# Fitting an antibody to a META domain

An aspartate at the start of a helix marks this site on a META domain-containing protein from Deinococcus. The binder, an antibody Fv, approaches it with both its heavy chain (HC) and light chain (LC).

Target sequence: MLTLLAALSLLPGPVWSLTRITPAGRESFTLGPRLTPPSLTLSRLALPTGTLGVTGTTGCSPLKGRVTVRGAAVRFTVLNAGTTERCPDHALGLREDFLRLLSGATRSEVRDQTLILSGAAGELVFTRRSAGPRGP

Starting design: VH: EVQLVESGGGLVQPGGSLRLSCAASGFTLSDYRMHWVRQAPGKGLEWVASILTKYGRTSYADSVKGRFTISADTSKNTAYLQMNSLRAEDTAVYYCARDMRPVGTYYGLMAMSYWGQGTLVTVSS VL: DIQMTQSPSSLSASVGDRVTITCRASQSIDDYLAWYQQKPGKAPKLLIYSASSLQSGVPSRFSGSRSGTDFTLTISSLQPEDFATYYCQQDLNYPLTFGQGTKVEIK

Every structure and binding effect described here is computed, not measured. Numbering runs sequentially along each chain, and residues without an HC or LC label belong to the target.

That aspartate, Asp89, initially forms salt bridges with HC Arg33 and HC Arg57. Farther along the helix, Glu96 pairs with HC Lys54, while HC Tyr106 lies against a largely hydrophobic patch around Ile21, Phe29 and Leu94. The light chain meets Arg34 on a target loop.

Each variant is built on the current lead, at first the starting design, and its edits carry forward only if it takes over.

## The helix and the loops facing it

What does HC Leu52Ile/Thr105Val with LC Leu92Met do?

Result: The variant scores about level with the current lead, which stays. In CDR-H2, HC Ile52 rests against Asp89 as the similarly sized leucine did. HC Val105 gives up glancing contacts with Arg26 and Phe29, while LC Met92 trades a faint touch on His90 for a backbone hydrogen bond to Arg34. These changes may be minor or may cancel.

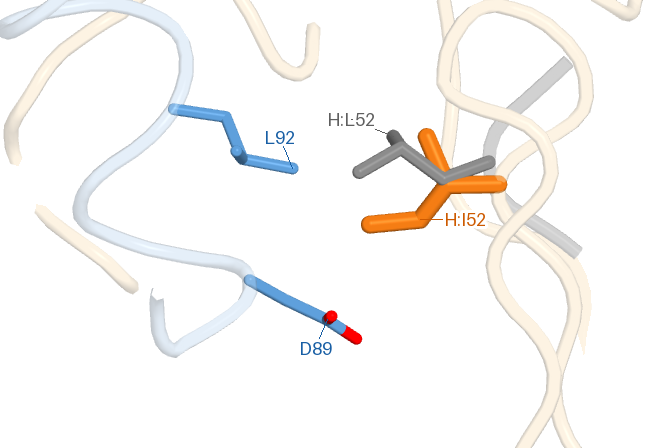
HC Leu52Ile beside Asp89 and Leu92, with the old side chain gray, the new one orange and target residues blue. Each close-up shows one of several predicted models, with close polar atoms joined by dashes; only those that persist from model to model count as bonds in the text.

How does HC Tyr55Val/Val103Thr fare?

Result: Predicted affinity decreases sharply. HC Tyr55 lay against Leu92 and hydrogen-bonded to Glu96, whereas HC Val103 had no lasting contact. The variant cannot be placed reliably on the target, plausibly because valine lacks tyrosine's reach and hydroxyl.

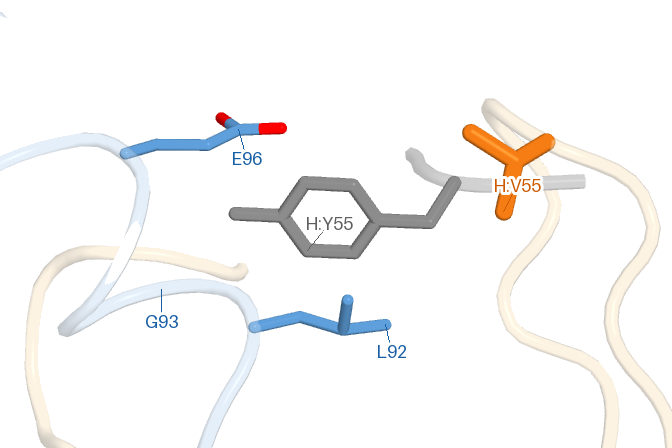
HC Tyr55Val with Leu92, Gly93 and Glu96.

What happens with HC Lys54Ser/Tyr106Asp/Gly108Phe?

Result: It is predicted to bind worse, and its position is uncertain. The edits remove the lysine paired with Glu96, replace the ring on the hydrophobic patch with an acid, and add bulk where glycine brushed His90. Any of these could contribute.

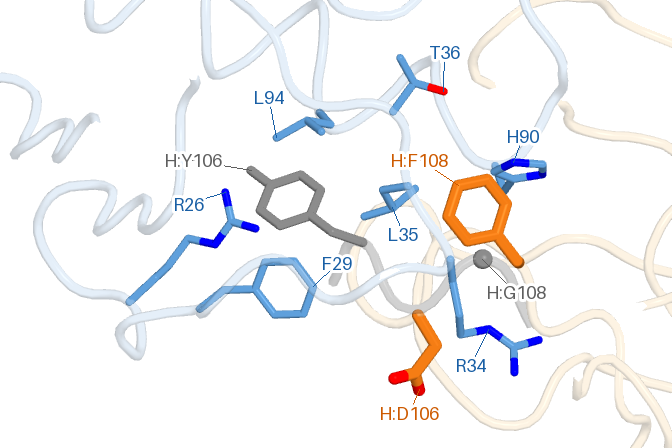
HC Tyr106Asp/Gly108Phe laid onto the earlier pose, near Arg26, Phe29, His90 and Leu94.

What about HC Arg33Glu/Leu109Lys with LC Leu92Ile?

Result: This variant scores far below the current lead. No dependable pose emerges, but reversing the charge of HC Arg33 in CDR-H1 probably turns attraction to Asp89 into repulsion. The other edited positions had little or no target contact.

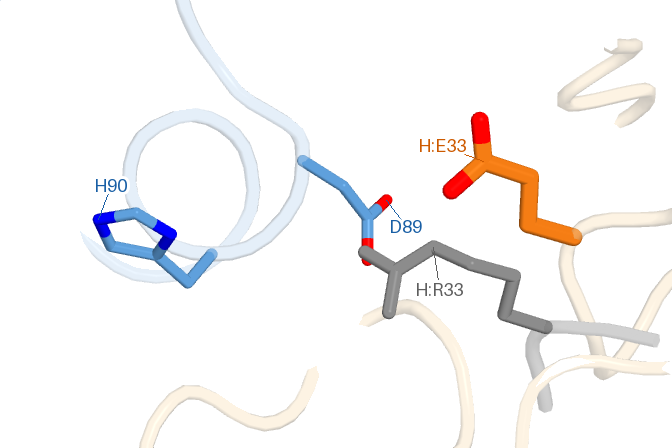
HC Arg33Glu beside Asp89 and His90.

How does HC Lys54Arg/Tyr55Ile with LC Asp31Glu compare?

Result: The combination is predicted to weaken binding greatly, and leaves the pose unresolved. The charges that paired with Glu96 and Arg34 are preserved, though on longer side chains. Losing HC Tyr55 to another branched aliphatic residue is a likely cause, but is not tested alone.

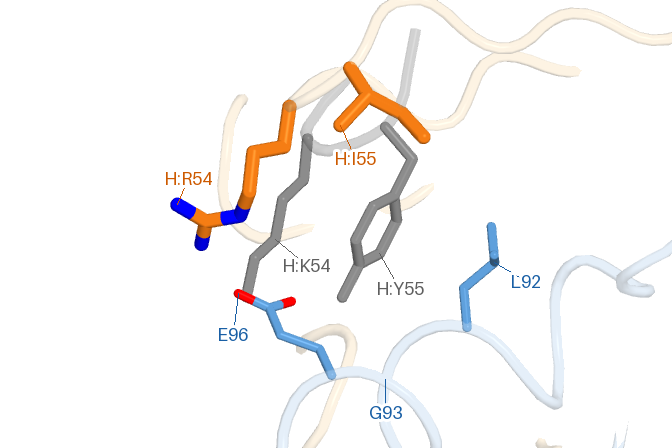
HC Lys54Arg/Tyr55Ile with Leu92, Gly93 and Glu96.

What follows from HC Lys54Pro/Arg57Ala?

Result: Predicted affinity decreases steeply, with no trustworthy placement. HC Arg57 paired with Asp89, leaned on Leu92 and hydrogen-bonded to the backbone of Thr84 and Cys87. Alanine cannot replace that network, while proline removes the charge facing Glu96 and may distort CDR-H2.

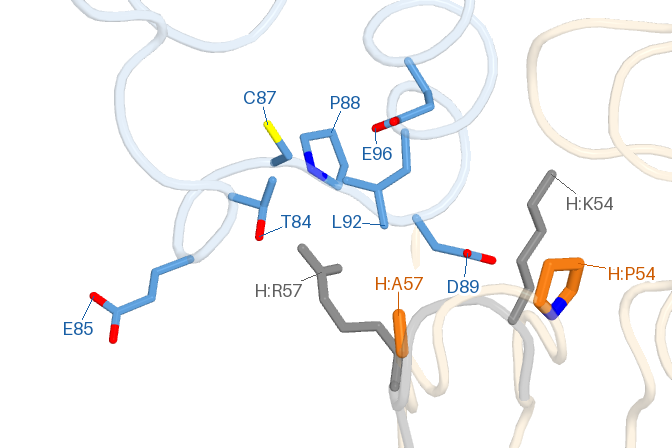
HC Lys54Pro/Arg57Ala with Thr84, Cys87, Asp89 and Glu96.

## CDR-H3 and CDR-L1

What does HC Tyr106Arg/Leu109Pro change?

Result: The variant is predicted to bind better and becomes the current lead. HC Tyr106 covered the hydrophobic patch and hydrogen-bonded to Arg26 and Asp97, yet the arginine merely grazes Arg26. Neither leucine nor proline at HC 109 holds a contact here.

The gains are next door. HC Tyr107, already on Phe29, now reaches Ile21 and Gly93, and the HC Thr105 backbone hydrogen-bonds to Arg26. CDR-H3 appears to rearrange so that a neighboring ring takes over the patch, although neither edit can be credited alone.

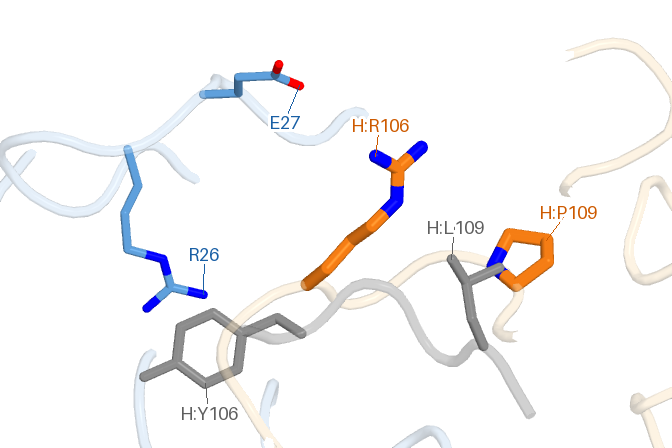
HC Tyr106Arg/Leu109Pro near Arg26 and Glu27, with the old binder laid onto the new pose.

How does HC Val103Leu with LC Asp30Ser fare?

Result: It scores above the current lead, and both edits carry forward. HC 103 still makes no stable contact. In CDR-L1, LC Asp30 sat against Pro33, whereas serine just brushes Arg34. Nearby LC Tyr32 gains a hydrogen bond to the Arg34 backbone, suggesting that the loop settles more favorably.

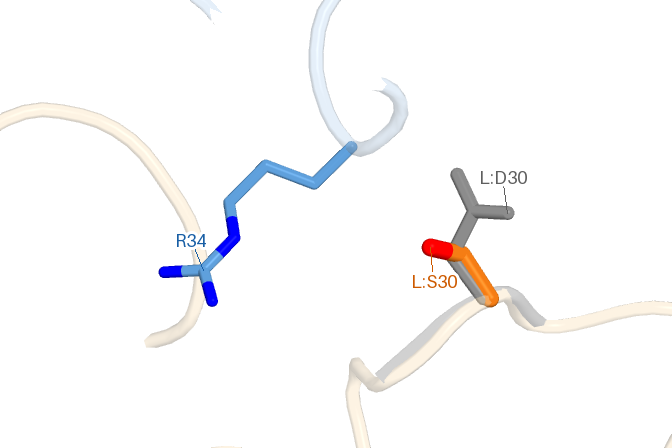
LC Asp30Ser near Arg34, with the old binder laid onto the new pose.

What happens with HC Gly104His/Met110Asp/Ser113Ala?

Result: Predicted affinity increases, making this the current lead. HC 104 exchanges its backbone hydrogen bond to Arg26 for light touches on Arg26, Gly93 and Asp97. The other edited positions have no steady contact before or after. HC Gly108 gains a backbone-to-backbone hydrogen bond with His90, so the benefit may come through loop shape.

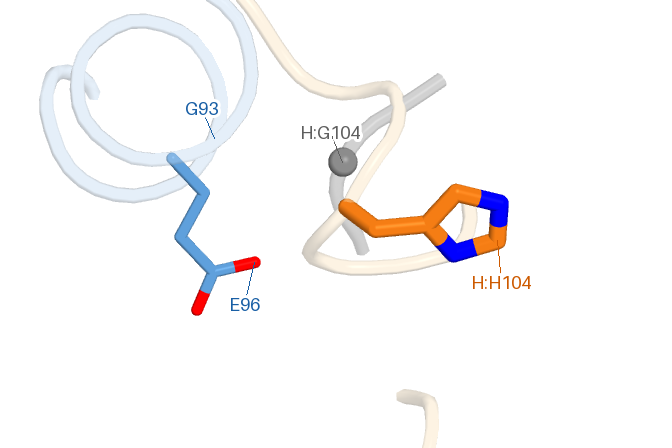
HC Gly104His with Gly93 and Glu96.

## Around Phe29 and His90

What is the effect of HC Gly108Phe with LC Tyr94Trp?

Result: The pair is predicted to bind much worse. HC Phe108 reaches Phe29 but loses glycine's backbone bond with His90. In CDR-L3, tryptophan lacks tyrosine's hydroxyl and scarcely meets Asp89, losing the hydrogen bond there. Packing on Glu96, Arg26 and Arg34 also suffers, as though the larger rings unsettle the fit.

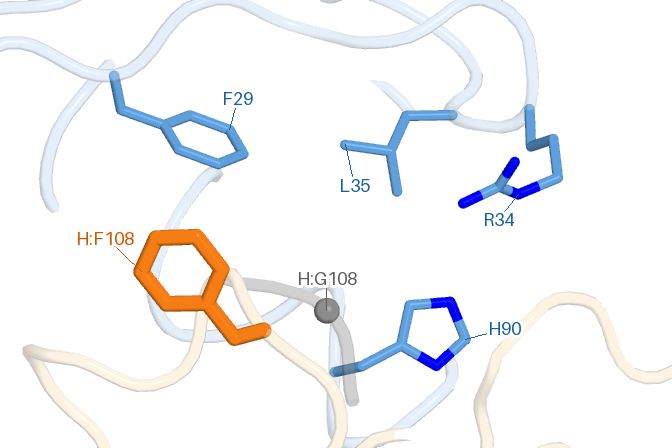
HC Gly108Phe among Phe29, Arg34, Leu35 and His90.

How does HC Tyr107Gly with LC Tyr32Ile/Asp91Leu compare?

Result: It scores below the current lead. By now HC Tyr107 covers the whole hydrophobic patch and hydrogen-bonds to Arg26 and Asp97, and glycine leaves only faint contacts. LC Ile32 stays against Arg34 but loses the backbone bond and His90 packing, while LC 91 loses its slight touch on His90. A new hydrogen bond from LC Ser50 to Arg34 apparently cannot compensate.

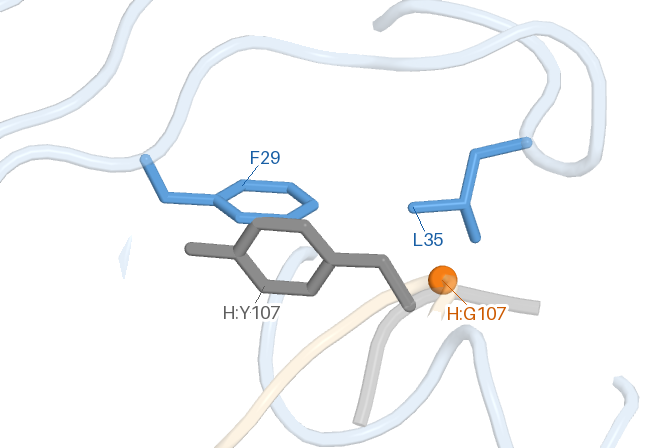
HC Tyr107Gly near Phe29 and Leu35, with the old binder laid onto the new pose.

What about HC Tyr107Lys with LC Tyr32Ser?

Result: Predicted affinity decreases substantially. Of the HC tyrosine's contacts, lysine keeps only Phe29, and LC Ser32 hardly reaches Arg34. The bond between HC Gly108 and His90 also disappears. A flexible, charged chain seems a poor substitute for a flat ring on this patch, though the LC edit may share the blame.

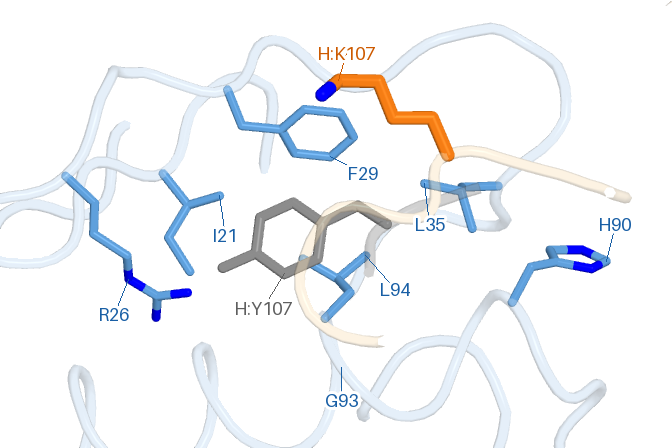
HC Tyr107Lys with Ile21, Arg26, Phe29, Gly93 and Leu94.

## Around Asp89

What does HC Leu29Ser/Arg33Val/Arg57Ala do?

Result: These edits are predicted to weaken binding severely. Valine and alanine give up the arginines' salt bridges to Asp89, and the bonds to the Thr84 and Cys87 backbone vanish. HC 29 has no steady contact in either form, so the missing arginines are the likelier explanation.

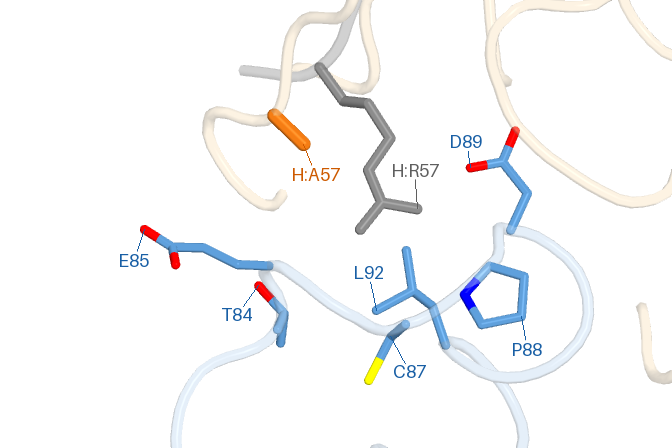
HC Arg57Ala with Thr84, Cys87, Asp89 and Leu92.

How does HC Leu52Asn with LC Asp91Asn fare?

Result: The variant scores far below the current lead. HC Asn52 keeps leucine's contact with Asp89 and adds a hydrogen bond, but HC Arg57 loses its salt bridge there. LC 91 shifts its faint contact from His90 to Arg34, and CDR-H3 loses packing on Arg26 and Asp89. The added hydrogen bond may come at the expense of a more valuable arrangement.

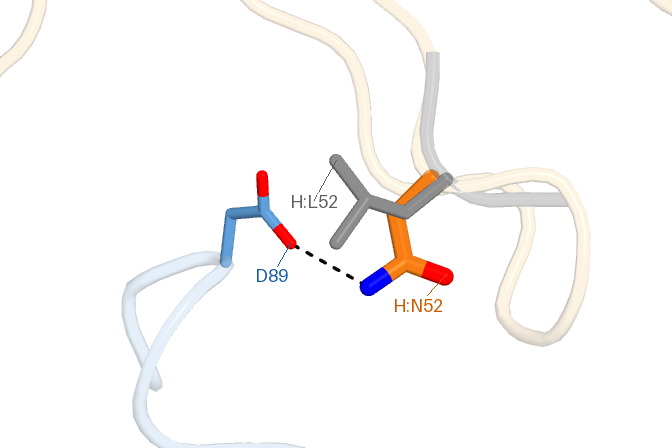
HC Leu52Asn beside Asp89, with the old binder laid onto the new pose.

## The whole interface

The best design carries HC Val103Leu/Gly104His/Tyr106Arg/Leu109Pro/Met110Asp/Ser113Ala and LC Asp30Ser. It scores far above the start, and its interface is modelled with moderate confidence.

Final sequence: VH: EVQLVESGGGLVQPGGSLRLSCAASGFTLSDYRMHWVRQAPGKGLEWVASILTKYGRTSYADSVKGRFTISADTSKNTAYLQMNSLRAEDTAVYYCARDMRPLHTRYGPDAMAYWGQGTLVTVSS VL: DIQMTQSPSSLSASVGDRVTITCRASQSISDYLAWYQQKPGKAPKLLIYSASSLQSGVPSRFSGSRSGTDFTLTISSLQPEDFATYYCQQDLNYPLTFGQGTKVEIK

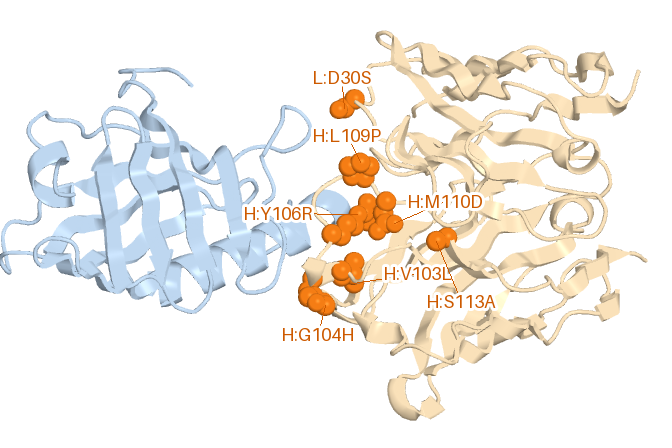
The final complex, with the target pale blue, the binder pale orange and side chains that differ from the start as orange spheres.

Because the edits come in groups, preferences at single positions are inferences. Along the helix, the predictions favor positive charges facing the acids: HC Arg33 and HC Arg57 at Asp89, supported by nonpolar HC Leu52 and hydrogen-bonding LC Tyr94, and HC Lys54 with aromatic HC Tyr55 at Glu96. Arg34 suits the acid of LC Asp31 and the ring of LC Tyr32.

They also favor a CDR-H3 that lays HC Tyr107 across the hydrophobic patch and keeps small HC Gly108 beside His90. In that final arrangement, HC Arg106 rests on Asp89 and His90, and HC Pro109 on Arg34. The predictions argue against removing or reversing the charges facing Asp89, putting asparagine at HC 52, adding bulk at HC 108, or giving up an interface tyrosine with no neighboring ring to take its place.